Designing a minibinder for a universal stress protein

The target is a universal stress protein from Polyangiaceae, possibly one domain of it: MAEATQQVILVPVDFESASLKAIEKAKELAARTGAEVVLMHVYQLPVYTYPGLEPTLMPGFHTEVSVAAARALEQLAAQSGGLRSVLREGDPASEILATAEEVKPTLIVMGTHGRKGMAHMFLGSVAEKVIRKADAPVLTVRTPESNP

The starting binder is: DELLERLEGVPTEELFILLEQIERNAIYLSEKKLKRYIRIFKKLFKKRGITFKAIIKKNESGRNVLEVIMQ

This is the structural model for those sequences.
């Protein structure tokens, strides 16, 4: 009986409908198990390859993105019942996997993207990469529109 | 407009890349900033004979989404 570590359900979000439903599913599962739901978000700053396009062409762009990403995640966490949240910058799949190594969730719950490709049946590229490489089980959530 | 002036010399291919990065990050940007970018890129592409249209929408979280249409 030496398992004192609280179980964690990690929920990566991108502020689209499928990720919002992932939060709902994670909270439902957490209510049954006593797990903590932890939200996370990964934003990507632009990488410029053409000389002169960096911040002097678009001053404040990086700051605006980072501040808005933090605010968006804080607002979503508050609206979802005051969940703990983690913000990362970088490649979404890589940062989700790195966070999972730190947090050691018992479950990752994430939405599939519905905007590109075959929206109703297509598994997003981020989710596919996480499923392949994560040590924890991954539960994917689709939007209700794909299941009329 | 100082940003318009700086972008006039940028190759068309690089303008497409910049526009893609704006579109990817639209969810974080204010509507005012997006409207300014749309106005600037409309002028740039018009001078180059490229039809450019963009629509600002809201997703379910109330965040901006930029839909870009090119001819």
């Amino acid at each position: 009986m030496a398992e004192a570590t609280q179980q964690v359900i990690l929920v990566p979000v991108d502020f689209e409908s499928a990720s919002l439903k992932a939060i709902e599913k994670a909270k439902e599962l957490a209510a049954r198990t006593g797990a903590e739901v932890v939200l996370m978000h990964v934003y990507q700053l632009p990488v410029y390859t053409y000389p002169g396009l960096e911040p002097t062409l678009m001053p404040g762009f990086h700051t605006e993105v980072s501040v808005a990403a933090a605010r968006a995640l804080e607002q979503l966490a508050a609206q979802s019942g005051g969940l703990r949240s983690v913000l990362r910058e970088g490649d979404p799949a890589s940062e989700i996997l790195a966070t999972a190594e730190e947090v050691k969730p018992t479950l990752i719950v994430m939405g599939t993207h519905g905007r590109k490709g075959m929206a109703h049946m297509f598994l997003g590229s981020v989710a596919e990469k996480v499923i392949r490489k994560a040590d924890a089980p991954v539960l994917t959530v689709r939007t209700p529109e794909s299941n009329p | 407009d100082e940003l318009l002036e700086r972008l006039e010399g940028v190759p068309t291919e690089e303008l497409f890349i910049l526009l893609e990065q704006i579109e990817r990050n639209a969810i974080y940007l204010s509507e005012k900033k997006l409207k300014r970018y749309i106005r600037i890129f409309k002028k740039l592409f018009k001078k180059r004979g490229i039809t450019f249209k963009a629509i600002i929408k809201k997703n379910e979280s109330g965040r901006n989404v930029l839909e870009v249409i090119m001819q």

All structures and outcomes here are computed predictions, and no binding has been measured.

1. If E14D, Q21R and L29V go into the binder, is the predicted complex more or less stable? Less stable, so the starting design stays. In the binder's second helix, D14 keeps the contact with target Y50 and adds L53, while R21 rests on target P46 as glutamine did. In the following loop, leucine 29 lay against target F61 and E64, which the shorter valine hardly reaches. That looser fit may contribute, though the substitutions are not tested separately.

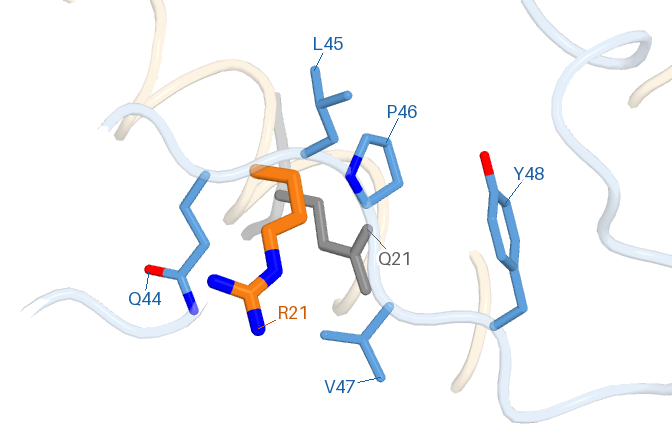
Q21R beside target P46 and its neighbors, with the old side chain gray, the new one orange and target residues blue. Here and below, any dashes link polar atoms that lie close in one sampled model; the discussion ignores those that don't recur across predictions.

2. Is the R6L and R24I variant a better binder than the starting design? No, it is predicted to bind worse and is dropped. R6, in the binder's first helix, lay against target L57, and R24, in the second, grazed target Q44. With both charges replaced by hydrophobic groups, the variant cannot be placed reliably on the target, so contacts offer no explanation.

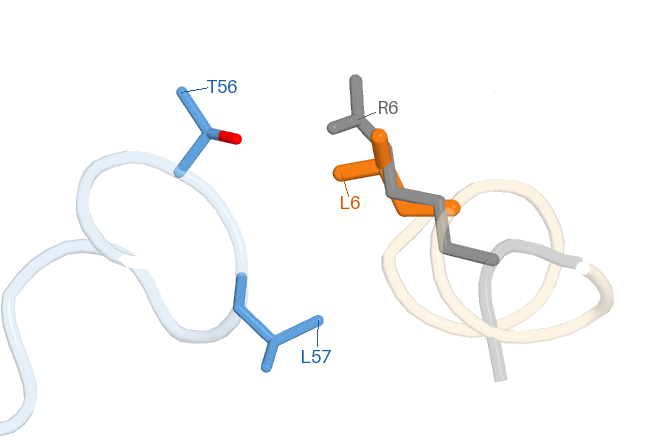
R6L with target T56 and L57.

3. True or false: E14Q and E60M raise the predicted affinity? True, and this variant becomes the best design so far. The now uncharged binder residue 14 moves from target Y50 to L53, and binder I17 settles against both. M60, in a binder loop, touches target S17 as glutamate did. Closer hydrophobic packing around I17 may explain the gain.

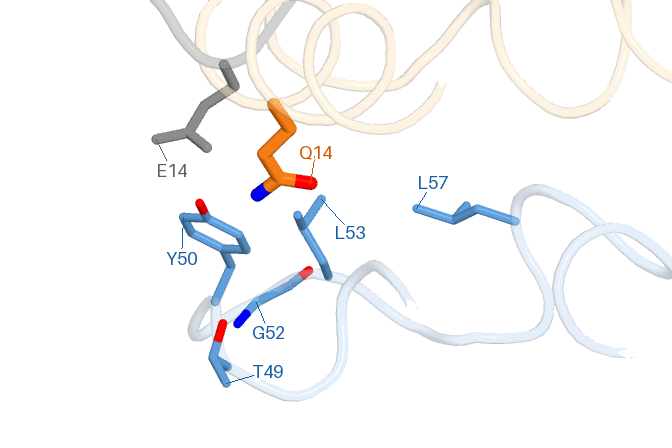
E14Q near target Y50 and L53.

4. With L3I, R6W and M60E, does the modelled complex become more or less stable? Much less stable, so none is kept. In the binder's first helix, residue 3 slides from target M58 to P59, and residue 6 keeps target L57 but loses P59. E60 still touches target S17. Binder I17 also leaves target Y50 and L53, and binder L18 leaves M58, suggesting a looser hold on this hydrophobic loop.

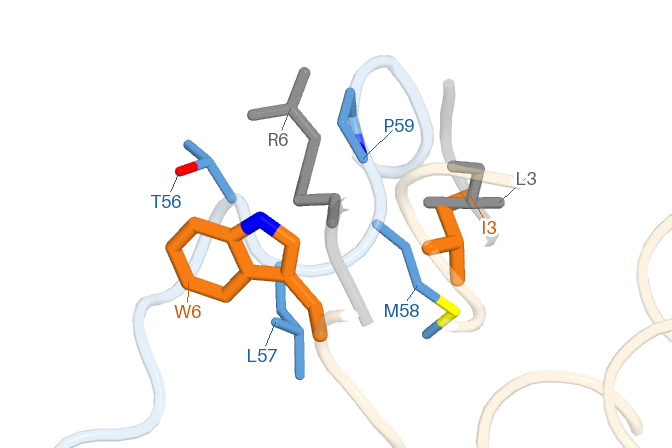
R6W and L3I beside target residues T56 to P59.

5. Do Q21D and N25D make a better binder than the best design so far? No, predicted binding is far worse, and both are discarded. These second-helix positions keep their partners: target P46 for residue 21, and target F61 and V65 for residue 25. The likely cost is pressing negative charges against nonpolar side chains, which cannot replace the water an aspartate gives up.

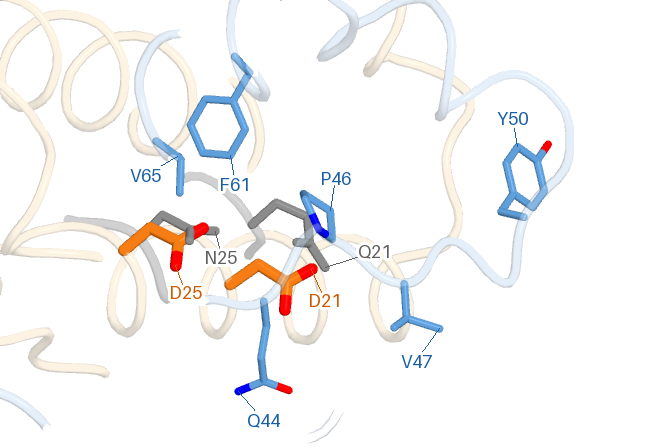
N25D and Q21D near target P46, F61 and V65.

6. True or false: L7M and S61Y boost the computed affinity? False; it falls, and neither is kept. M7, in the binder's first helix, touches target L57 as leucine did. In the binder's loop, S61 made a hydrogen bond to the backbone of target F15. Tyrosine bonds to the backbone of target E16 and S17 instead and spreads across F15 to L20. Meanwhile binder L3 and R6 lose target M58 and P59, so the wider local contact may come at a price elsewhere.

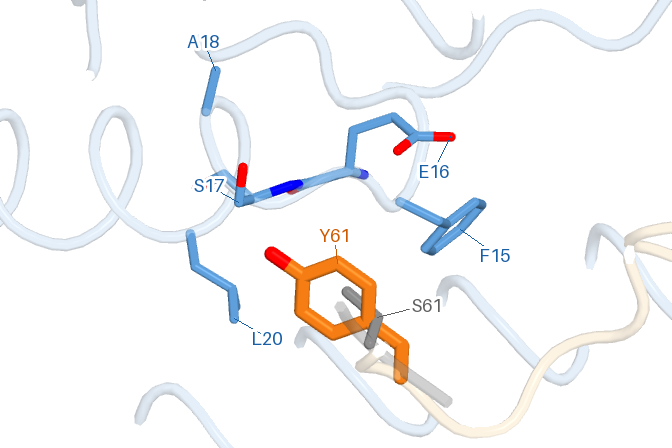
S61Y with target F15, E16, S17 and L20.

7. If the binder takes E23D, K33R and L66Y, is the predicted complex more or less stable? Less stable, so the best design so far stands. D23, in the binder's second helix, keeps the salt bridge to target K116, and R33, in the third, keeps the one to target E64. Y66, in the second strand, just brushes target K116, where leucine had no steady partner. Binder R63 loses target F15, but these small changes do not clearly explain the decline.

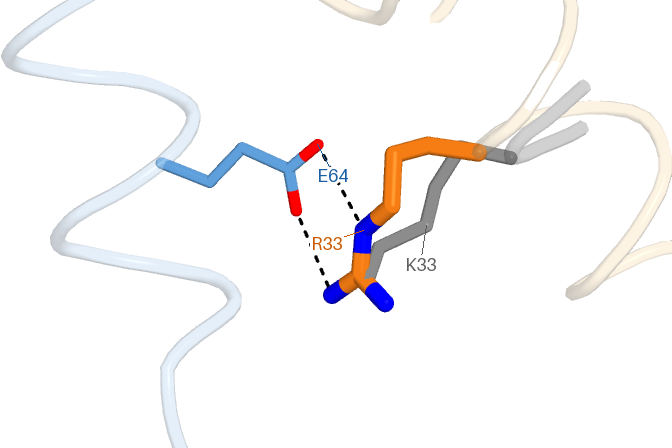
K33R with target E64.

8. Is the L18I and Y28D variant a better binder? No, it is predicted to bind far worse and is set aside. Both positions lie in the binder's second helix. L18 sat against target L53 and M58, while Y28 made a hydrogen bond to target H41 and nestled among Y43, V65 and A69. The variant has no dependable binding position. Replacing that well-packed ring with a small charged group is the likelier cause, although L18I may contribute.

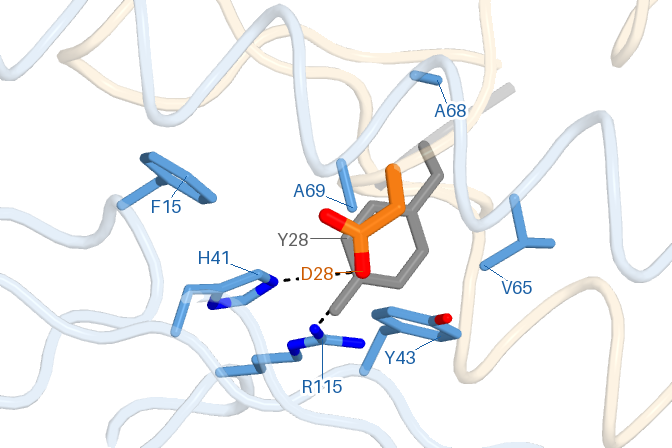
Y28D among target H41, Y43, V65 and A69.

9. True or false: L7V, L29F and F41K increase the predicted affinity? False; it drops, and the variant is not kept. The binder shifts, with V7 meeting target L53 instead of L57. F29 adds target V65 to the F61 and E64 that leucine touched. In the binder's third helix, F41 rested on target M58, but lysine finds no steady partner. Binder L3 also leaves M58, so uncovering this methionine may be costly.

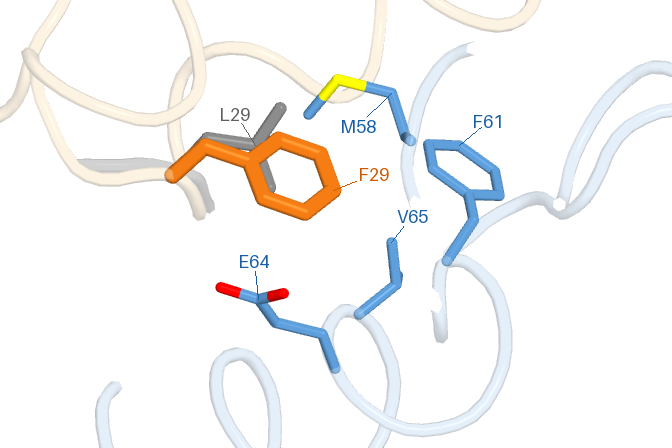
L29F near target F61, E64 and V65.

10. Would L3I and I17T leave the modelled complex more or less stable? Less stable, and both are dropped. Binder residue 3 loses target M58, and the smaller, polar T17 loses target Y50 and L53. Binder V10 and P11 now reach target Y50, but apparently cannot make up for the lost hydrophobic packing.

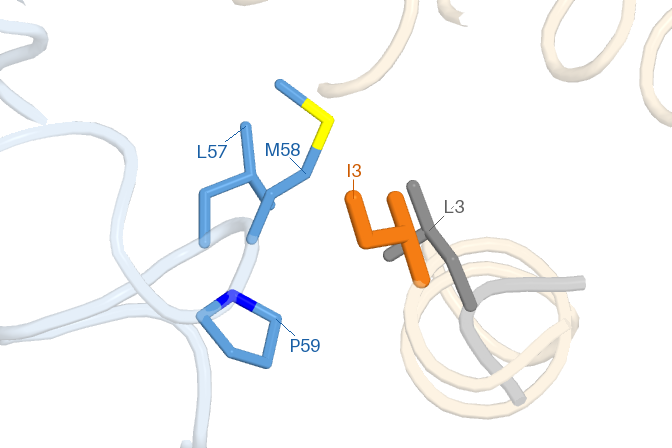
L3I beside target L57, M58 and P59.

11. Do R6W, Q21N and N25T give a better binder? Yes, predicted binding improves, making this the best design so far. W6 lies across target T56, M58 and P59, where arginine touched L57 and P59. N21 keeps target P46 and adds F61, while T25 gives up F61 and keeps V65. These neutral side chains plausibly suit the nonpolar surface. R6W also appeared in the much poorer variant 4, so tryptophan alone does not assure a gain.

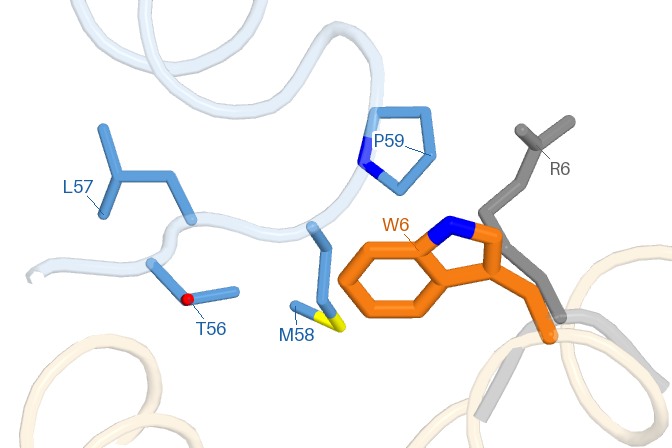
R6W with target T56, M58 and P59, the old binder laid onto the new pose.

12. True or false: K33R and M60E raise the computed affinity? True, and both carry forward. R33 preserves lysine's salt bridge to target E64, which binder Y37 now touches too. M60 had only grazed target S17, whereas glutamate rests against it and forms a hydrogen bond, something methionine does poorly. That bond may help, but each substitution appeared earlier in a losing variant, so their value seems to depend on the surrounding residues.

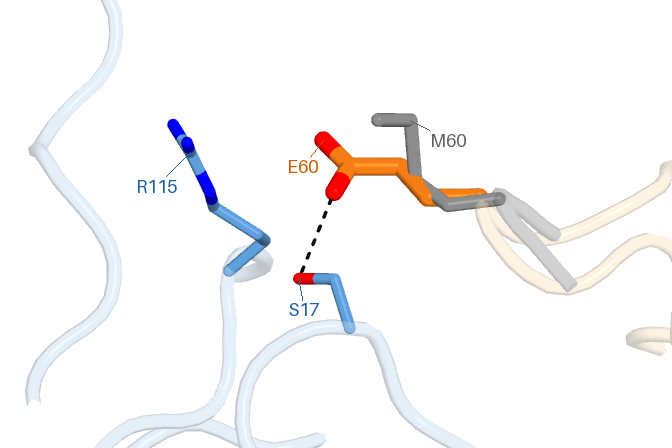
M60E near target S17 and R115.

13. If E13H and R63K are introduced, is the predicted complex more or less stable? Far less stable, so neither is retained. E13, in the binder's second helix, lay against target Y50, which histidine scarcely touches. R63, in the second strand, contacted target F15 and A72 and made a hydrogen bond to Q75, while lysine only skims A72. The charge is unchanged there, so arginine's reach and broad, flat tip may be what counts.

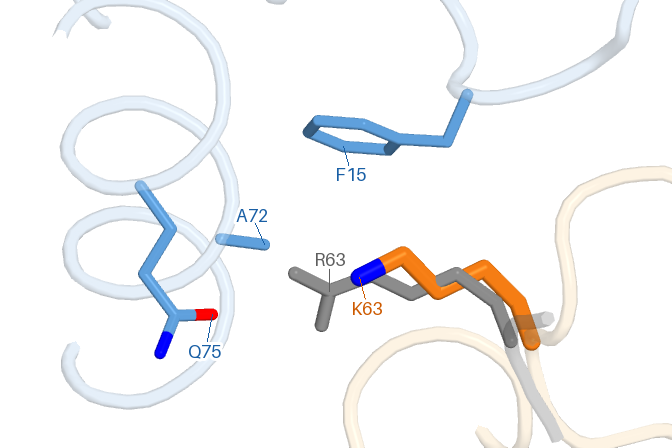
R63K with target F15, A72 and Q75.

14. Is the E60Y and S61I variant a better binder than the best design so far? No, it is expected to bind far worse and is discarded. Y60 touches target S17 without glutamate's hydrogen bond. I61 meets target F15 and L20 but has no hydroxyl to bond with the F15 backbone. The binder shifts, and its W6 and L7 leave target M58. This binder loop seems poorly suited to such bulky replacements.

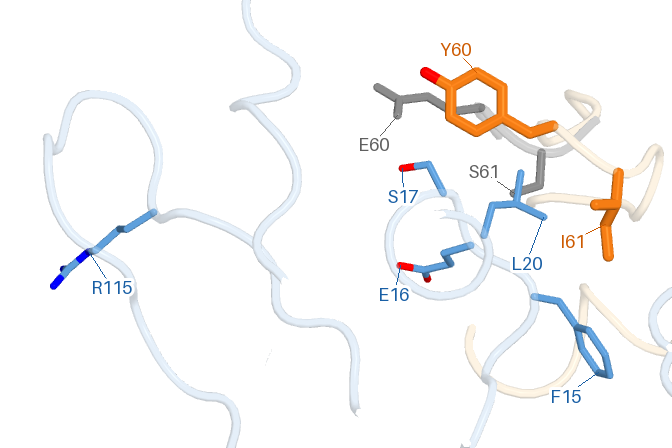
S61I and E60Y near target F15, S17 and L20.

15. True or false: L18F, R24H and R36Y boost the predicted affinity? True, and this variant becomes the best design so far. Binder F18 keeps target L57 and M58 but drops T56. H24 rests on target V47, replacing arginine's contact with P46 and hydrogen bond to Y48. Residue 36, in the binder's third helix, has no steady target contact before or after. Rings at 18 and 24 may suit the hydrophobic surface, though the contacts do not single out a cause.

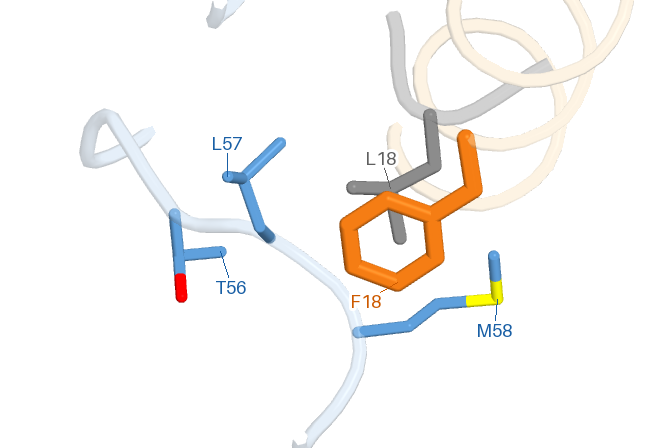
L18F beside target T56, L57 and M58.

16. With N21S, I27V and Y37F, is the modelled complex more or less stable? Much less stable, so all are rejected. Binder N21 made a hydrogen bond to the backbone of target V47, whereas serine only touches P46. At 27, in the second helix, the shorter valine loses target F15. In the third helix, F37 keeps target M58 and F61 but lacks the hydroxyl that bonded to E64. The binder shifts, perhaps because these small trims together remove its anchors.

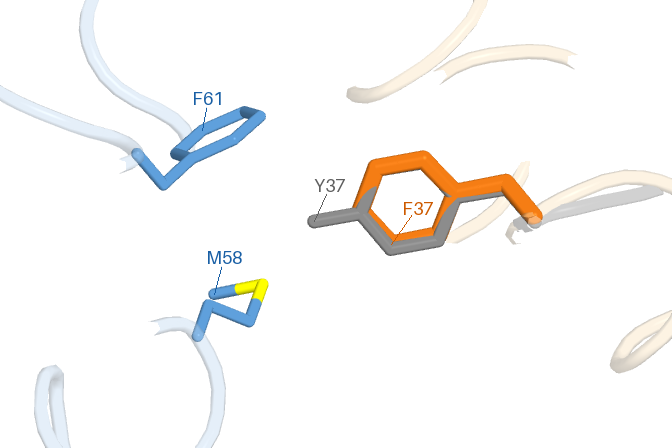
Y37F with target M58 and F61, the old binder laid onto the new pose.

The best design overall is variant 15, predicted to bind far better than the start, with a confidently modelled interface. It carries R6W, E14Q, L18F, Q21N, R24H, N25T, K33R and R36Y: DELLEWLEGVPTEQLFIFLENIEHTAIYLSEKRLKYYIRIFKKLFKKRGITFKAIIKKNESGRNVLEVIMQ

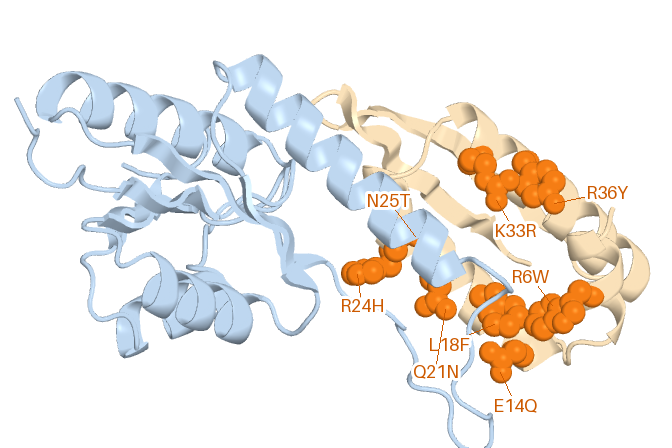
The final complex, with the target pale blue, the binder pale orange and side chains that differ from the start as orange spheres.

The predictions favor hydrophobic cover for the target's stretch from L45 to F61. Binder L3, L7, F18, I22, Y37 and F41 gather around target M58, with W6 on P59 and I17 on Y48 and Y50. Binder Y28 fits among target F15, H41, Y43 and V65, and I27 and R63 also lean on F15. Compact, neutral side chains suit binder positions 21 and 25.

They also favor well-placed polar groups in the binder: N21 for the target's V47 backbone, R33 and Y37 for target E64, and N59, E60 and S61 for target F15 to S17. They argue against aspartate at binder positions 21, 25 and 28, bulky residues at 61, lysine at 41 or 63, and trimming side chains that already reach the target. Because substitutions were always tested in groups, each single-position preference remains an inference.